Recognition of a Chitinophaga TPR protein by an antibody Fv

A surface that mixes exposed hydrocarbon with amides and charged groups poses a chemical problem: a partner must cover the nonpolar parts while compensating any polar group that it takes away from water. The target here, a TPR repeat-containing protein from Chitinophaga, presented such a site across its helices and adjoining loops. Every structure was computed, and every statement about binding was inferred from those models, without measurement.

The target sequence was: MLNMVLELSPNDGVAYNNRGYVKYKKNDLKEALKDIERAIKYYPANSYAFRNRALIYFAMKQPDKACVDLQRAIQLGFTPMYGNEVQELLEKHCLLNGTH

The starting antibody Fv was: VH: DVQLQESGPSLVKPSQTLSLTCSVTGDSIKYGLWSWIRKFPGNRLEYMGFVNNVGVTDYNPSLKSRISITRDTSKNQYYLDLNSVTTEDTATYYCANLDYGYWGQGTLVTVSA VL: DIVLTQSPATLSVTPGNSVSLSCRASQSVITALHWYQQKSHESPRLLIKYADELESGIPSRFSGSGSGTDFTLSINSVETEDFGMYFCQQGYKDPWTFGGGTKLEIK

Structure prediction before any mutation:
Amino acid sequence: MLNMVLELSPNDGVAYNNRGYVKYKKNDLKEALKDIERAIKYYPANSYAFRNRALIYFAMKQPDKACVDLQRAIQLGFTPMYGNEVQELLEKHCLLNGTH
Amino acid sequence: DVQLQESGPSLVKPSQTLSLTCSVTGDSIKYGLWSWIRKFPGNRLEYMGFVNNVGVTDYNPSLKSRISITRDTSKNQYYLDLNSVTTEDTATYYCANLDYGYWGQGTLVTVSA
Amino acid sequence: DIVLTQSPATLSVTPGNSVSLSCRASQSVITALHWYQQKSHESPRLLIKYADELESGIPSRFSGSGSGTDFTLSINSVETEDFGMYFCQQGYKDPWTFGGGTKLEIK
Repeated sequence: MLNMVLELSPNDGVAYNNRGYVKYKKNDLKEALKDIERAIKYYPANSYAFRNRALIYFAMKQPDKACVDLQRAIQLGFTPMYGNEVQELLEKHCLLNGTH
Repeated sequence: DVQLQESGPSLVKPSQTLSLTCSVTGDSIKYGLWSWIRKFPGNRLEYMGFVNNVGVTDYNPSLKSRISITRDTSKNQYYLDLNSVTTEDTATYYCANLDYGYWGQGTLVTVSA
Repeated sequence: DIVLTQSPATLSVTPGNSVSLSCRASQSVITALHWYQQKSHESPRLLIKYADELESGIPSRFSGSGSGTDFTLSINSVETEDFGMYFCQQGYKDPWTFGGGTKLEIK
């Protein structure tokens, strides 16, 4: 059972992240989301998986959830690793600071 | 299994620097958000800060410039330095990785003359 | 800072009964709200992340709900091992903050 072997390691998390992104590119948003959620379960420190889930949430018209994921990607170190994409998306689409 | 263990002095005098070490086994500190959290008498928890996947830190502004979190990936350890402590810094200090739900056992640090 | 207000401060319950614990945020944290349990002399344990995602290894009698500012942790059929402190934590806006806790104790 290949799926059972894949469920409990960071390498499985990377595989699910890659498959989820492919499904996102095909506009298969619900199945993409399932794969990315599995990817995060198995590798919760993968900043790129949170970036991917944010893109899926934007495509699903759920920008609030996307903004939670973009903030998490920043916290995990996305920008030094991959560049400014997430920061730019946060600035364009999200309220980064609530003032009290 | 991943284990986090705090180590350092249990008693620190006011105005000194509190220095703690978190030793991590079972996973690499190169990846994740590696945090310090403290619990005051009366059960109030305070998030102090983290060091992330690429060694960048983020600190609670309430600690201003008193806090420093550093890491040594070759030893698989990360550190807390809290400068100019007062008796109000008396707390149980935890190291943690909240993404994986890992916490150390905690170490009580008393600040007293 | 986002203030998290937990209520009640203490909740007395007979084992077998169900309870709900409240966490209210001073401003929206969307779904970036997490729940921890801390028993006497133990470290906190993650129960629920992102409002409603049950952490692996946590009994299914625990569940979470809510979004925005109002969140609930529910325990269906409380067991004796569940007594202790419960904290909510928001991970949306820096600095991350914790609630003051709810003590769950035997009635």

Numbering ran sequentially along each chain, with no antibody scheme. At the start, heavy Leu33, Phe50 and Asn52 and light Trp96 gathered around target Gln75 and Leu76. Light Ile30, Tyr50 and Tyr92 lay against target Val68, and heavy Asp99 formed a salt bridge with target Arg72. Each design was made from the running best and compared with it.

Under heavy V56Q, predicted binding to the target was improved. In CDR-H2, valine had only grazed target Pro80, and glutamine brushed both Pro80 and Gly77. Elsewhere, heavy Asp99 gained contact with target Pro44. A longer, polar side chain may have suited this edge of the site, although such faint contacts explained little. The design became the running best.

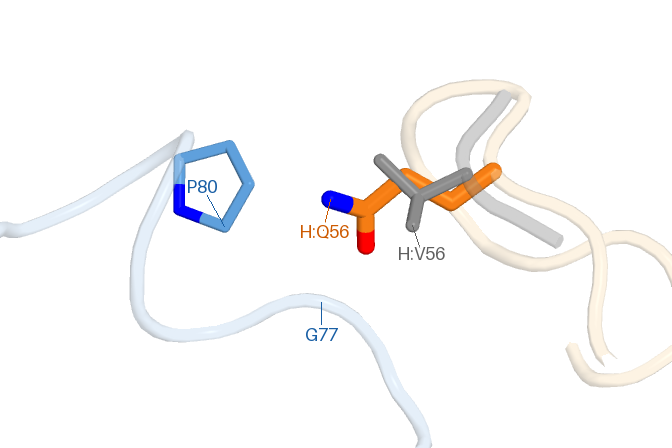
Heavy V56Q is shown with target Gly77 and Pro80, with the old side chain gray, the new one orange and the target residues blue. Only one of the repeated predictions is pictured each time, with dashes for its possible hydrogen bonds; the text follows the consensus of the predictions, so the two can differ.

With heavy N53P, the modelled hold on the target tightened. This CDR-H2 asparagine had hydrogen-bonded to the backbone of target Ala45 and Leu76 while resting against Leu76. Proline gave up the hydrogen bonds but kept the packing, and heavy Gln56 settled onto target Pro80. The ring may have steadied the loop while offering the leucine a nonpolar face that was cheap to desolvate. The substitution was carried forward.

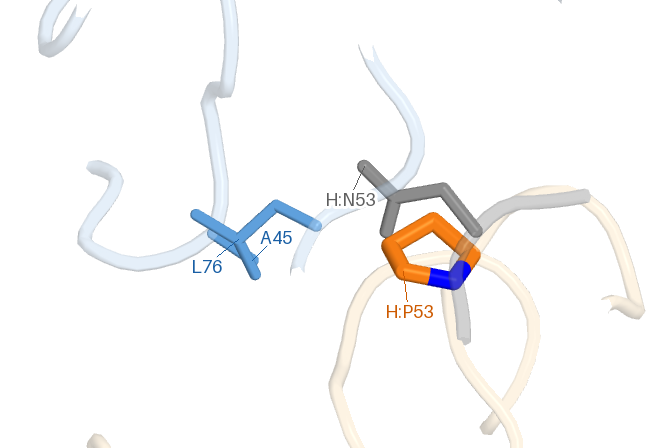
Heavy N53P is shown with target Ala45 and Leu76.

In the model, heavy V54K appeared to leave the antibody far worse at binding. Valine in CDR-H2 had lain against target Met81, whereas the lysine could not be placed reliably. Bringing a charge to a nonpolar patch was a plausible cost, but no dependable geometry supported that inference. Valine was retained.

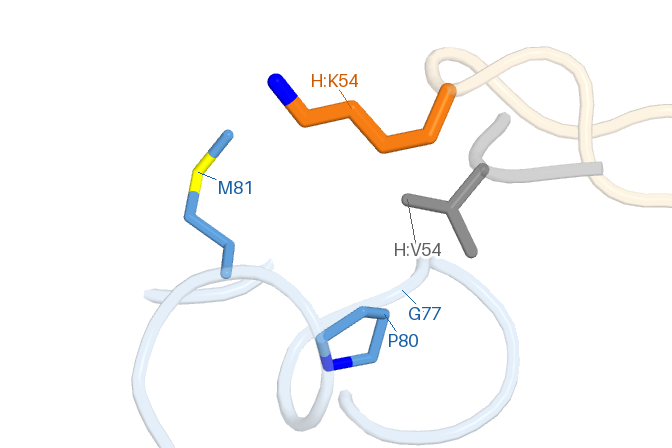
Heavy V54K is shown with target Gly77, Pro80 and Met81.

The heavy Y31R design looked like an improvement in the prediction. The old and new CDR-H1 side chains both leaned on target Tyr43. A guanidinium group can attract an aromatic face through a cation–π interaction, which might account for the gain, though the contacts alone did not establish it. Arginine entered the running best.

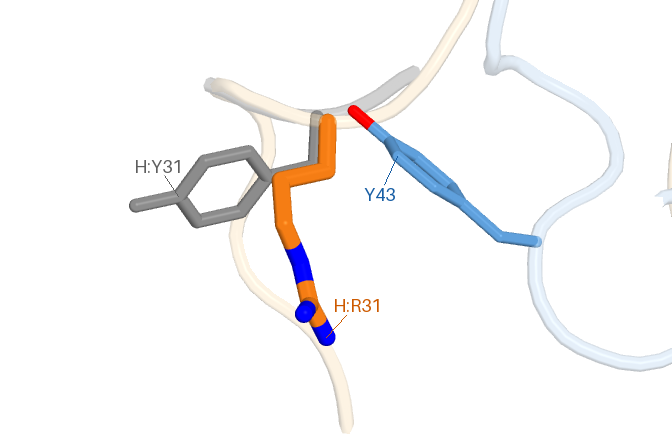
Heavy Y31R is shown with target Tyr43.

Under light I30L and light P95S together, computed binding was improved. Leucine in CDR-L1 met target Asp64 and Val68, as isoleucine had, and neither residue at position 95 in CDR-L3 made lasting contact. Nearby, light Tyr92 gained a backbone hydrogen bond to target Gln75. Removing proline may have let that loop adjust, but neither substitution was tested alone, so neither could be credited. Both were kept.

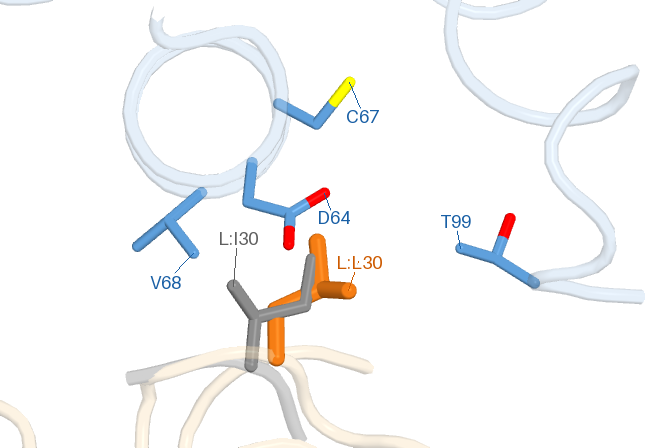
Light I30L is shown with target Asp64, Cys67, Val68 and Thr99.

With heavy K30R, the predicted hold was essentially unchanged. Neither side chain at this CDR-H1 position engaged the target steadily, so exchanging one cation for another presumably altered little. The running best kept lysine.

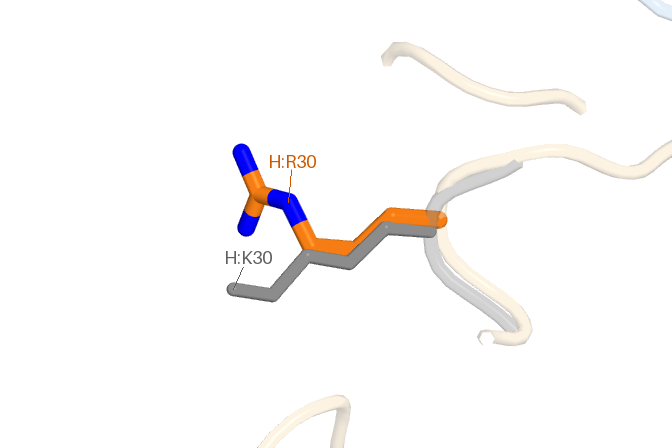
Heavy K30R is shown, with no target residue near enough to be drawn.

In the model, heavy Y100S appeared to leave the antibody no better or worse at binding. The CDR-H3 tyrosine had rested on target Pro44, and serine lost that contact. Aromatic rings often pair well with proline, but this pairing seemed to contribute little on balance. The substitution was not adopted.

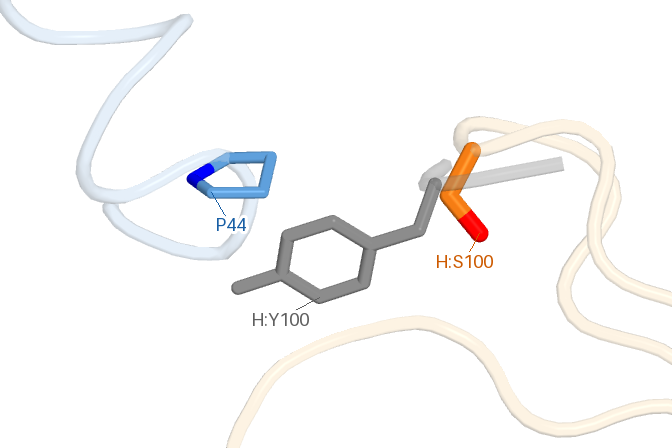
Heavy Y100S is shown with target Pro44.

The design combining heavy V54I and light Y50W looked like a step backward in predicted binding. Isoleucine reached beyond target Met81 to Gly77 and Pro80, while tryptophan in CDR-L2 kept the contact with target Val68 and added Arg72. Heavy Leu33 also met target Arg72, but heavy Gln56 lost its place on target Pro80. The larger side chains may have crowded their neighbours, although the fault could not be assigned to either alone. Both were set aside.

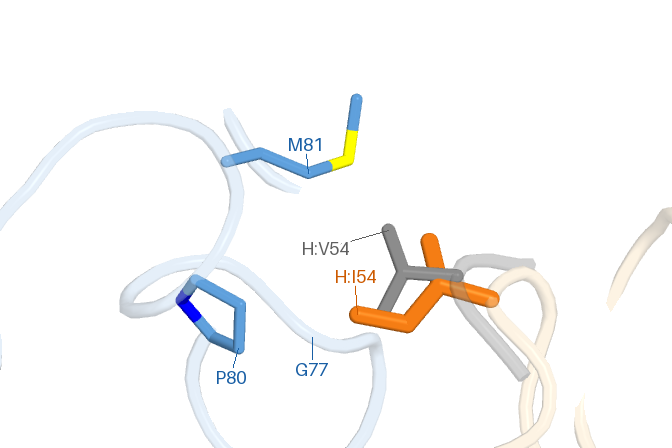
Heavy V54I is shown with target Gly77, Pro80 and Met81.

Under heavy Y100A, predicted binding was preserved. Like serine, alanine surrendered the tyrosine's contact with target Pro44 and made no steady replacement. The agreement between a polar and a nonpolar small residue strengthened the inference that the ring was dispensable. With nothing gained, tyrosine stayed.

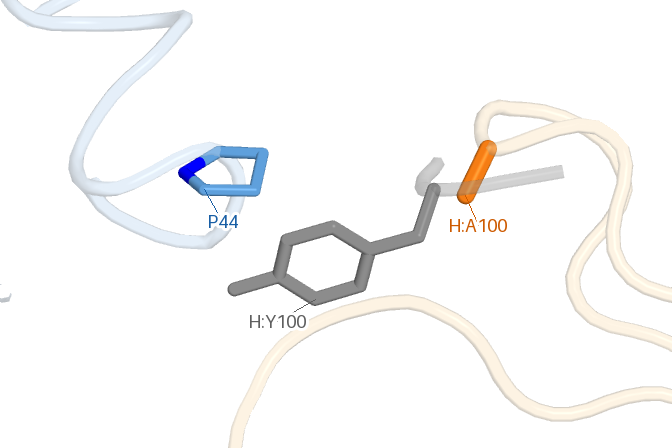
Heavy Y100A is shown with target Pro44.

With heavy D99T, the computed hold remained about the same. Aspartate in CDR-H3 had touched target Pro44 and paired with the charge of Arg72, whereas threonine offered only a hydrogen bond to Arg72. A neutral hydroxyl may have sufficed because much of a salt bridge's attraction is spent on desolvating its charges. Aspartate remained in the running best.

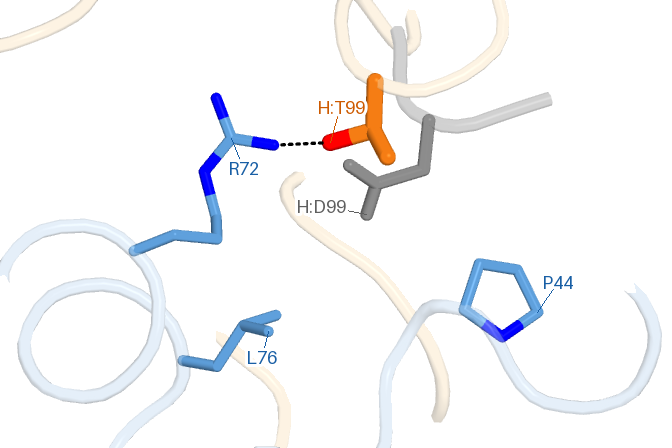
Heavy D99T is shown with target Pro44, Arg72 and Leu76.

In the model, heavy Q56W appeared to leave the antibody worse at binding. Tryptophan lay against target Pro80, as glutamine had, but heavy Asn52 lost its packing against target Leu76. The bulky indole may have shifted CDR-H2 at the expense of a more central contact. Glutamine was retained.

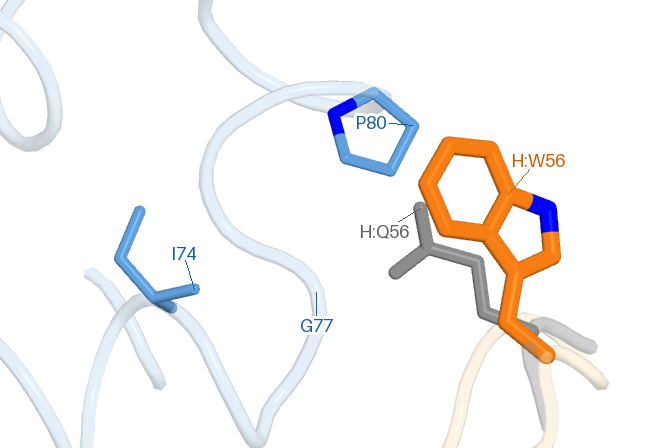
Heavy Q56W is shown with target Ile74, Gly77 and Pro80.

The heavy P53A design looked like a setback in the prediction. Proline had pressed against target Leu76, while alanine made no persistent contact. Since the original asparagine had also reached that leucine, proline's advantage over both probably combined nonpolar packing with restraint of the backbone. Proline stayed.

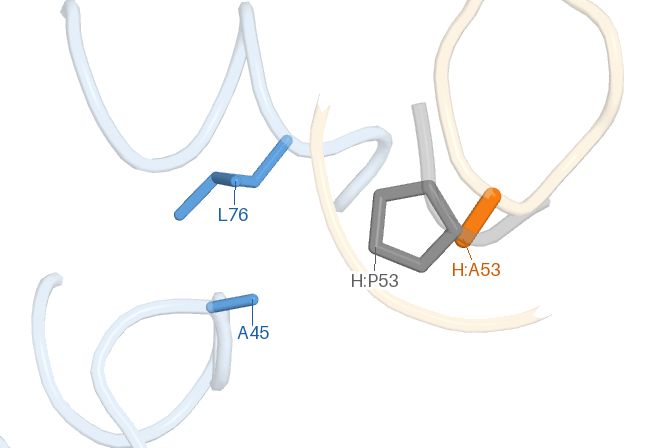
Heavy P53A is shown with target Ala45 and Leu76.

Under heavy D99L, modelled binding was preserved. Leucine forfeited the salt bridge but lay against target Pro44, Ala45 and Arg72. Nonpolar contact may have stood in for the ion pair, and, as with threonine, a negative charge appeared unnecessary. The running best was left as it was.

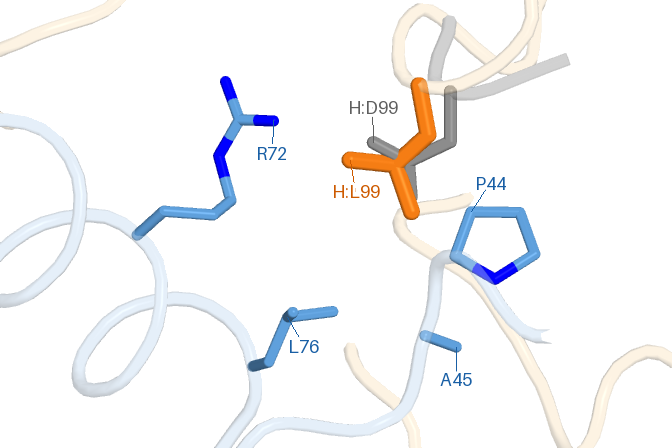
Heavy D99L is shown with target Pro44, Ala45, Arg72 and Leu76.

With heavy R31P, the expected hold on the target was about the same. Proline, like arginine, met target Tyr43. That an uncharged ring did as well argued against a need for cation–π attraction, and either residue may simply have fitted there better than the original tyrosine. Arginine was kept.

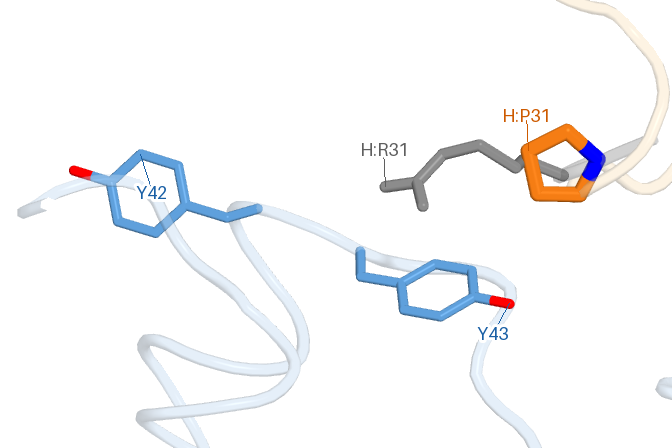
Heavy R31P is shown with target Tyr42 and Tyr43.

In the model, light Y92L appeared to make binding neither better nor worse. Leucine in CDR-L3 reproduced the tyrosine's contacts with target Val68 and Gln71, along with the backbone hydrogen bond to Gln75. An aliphatic side chain thus seemed able to do the work of the aromatic one. The substitution was not carried forward.

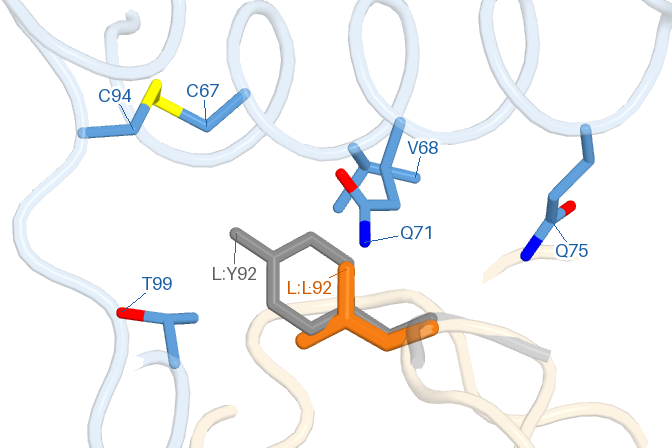
Light Y92L is shown with target Cys67, Val68, Gln71, Gln75, Cys94 and Thr99.

The best design overall carried heavy Y31R, N53P and V56Q with light I30L and P95S. It was predicted to bind far better than the starting antibody, and its interface was modelled with confidence.

Its sequence was: VH: DVQLQESGPSLVKPSQTLSLTCSVTGDSIKRGLWSWIRKFPGNRLEYMGFVNPVGQTDYNPSLKSRISITRDTSKNQYYLDLNSVTTEDTATYYCANLDYGYWGQGTLVTVSA VL: DIVLTQSPATLSVTPGNSVSLSCRASQSVLTALHWYQQKSHESPRLLIKYADELESGIPSRFSGSGSGTDFTLSINSVETEDFGMYFCQQGYKDSWTFGGGTKLEIK

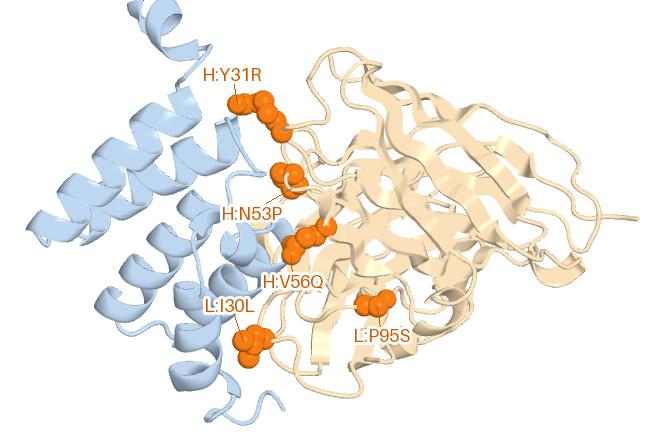
The whole final complex is shown with the target pale blue, the antibody pale orange and the side chains that differ from the start as orange spheres.

The predictions favored a binder that enclosed target Gln75 and Leu76. Heavy Leu33, Phe50 and Pro53 and light Trp96 supplied nonpolar surface there, while heavy Asn52 and light Gly91 and Tyr92 made hydrogen bonds involving backbone groups. Light Leu30, Ala32, Tyr50 and Tyr92 covered target Val68, with leucine serving equally at light 92. Many of these positions were never varied, so their importance rested on modelled contacts alone.

Among the positions explored, CDR-H2 was the most discriminating. The predictions favored proline at heavy 53 against target Leu76, compact valine at heavy 54 against target Met81, and flexible, polar glutamine at heavy 56 beside target Pro80. Arginine or proline at heavy 31 suited target Tyr43, whereas neither the charge at heavy 99 nor the ring at heavy 100 appeared necessary. The models disfavored alanine at heavy 53, tryptophan at heavy 56, the joint enlargement of heavy 54 and light 50, and above all lysine at heavy 54.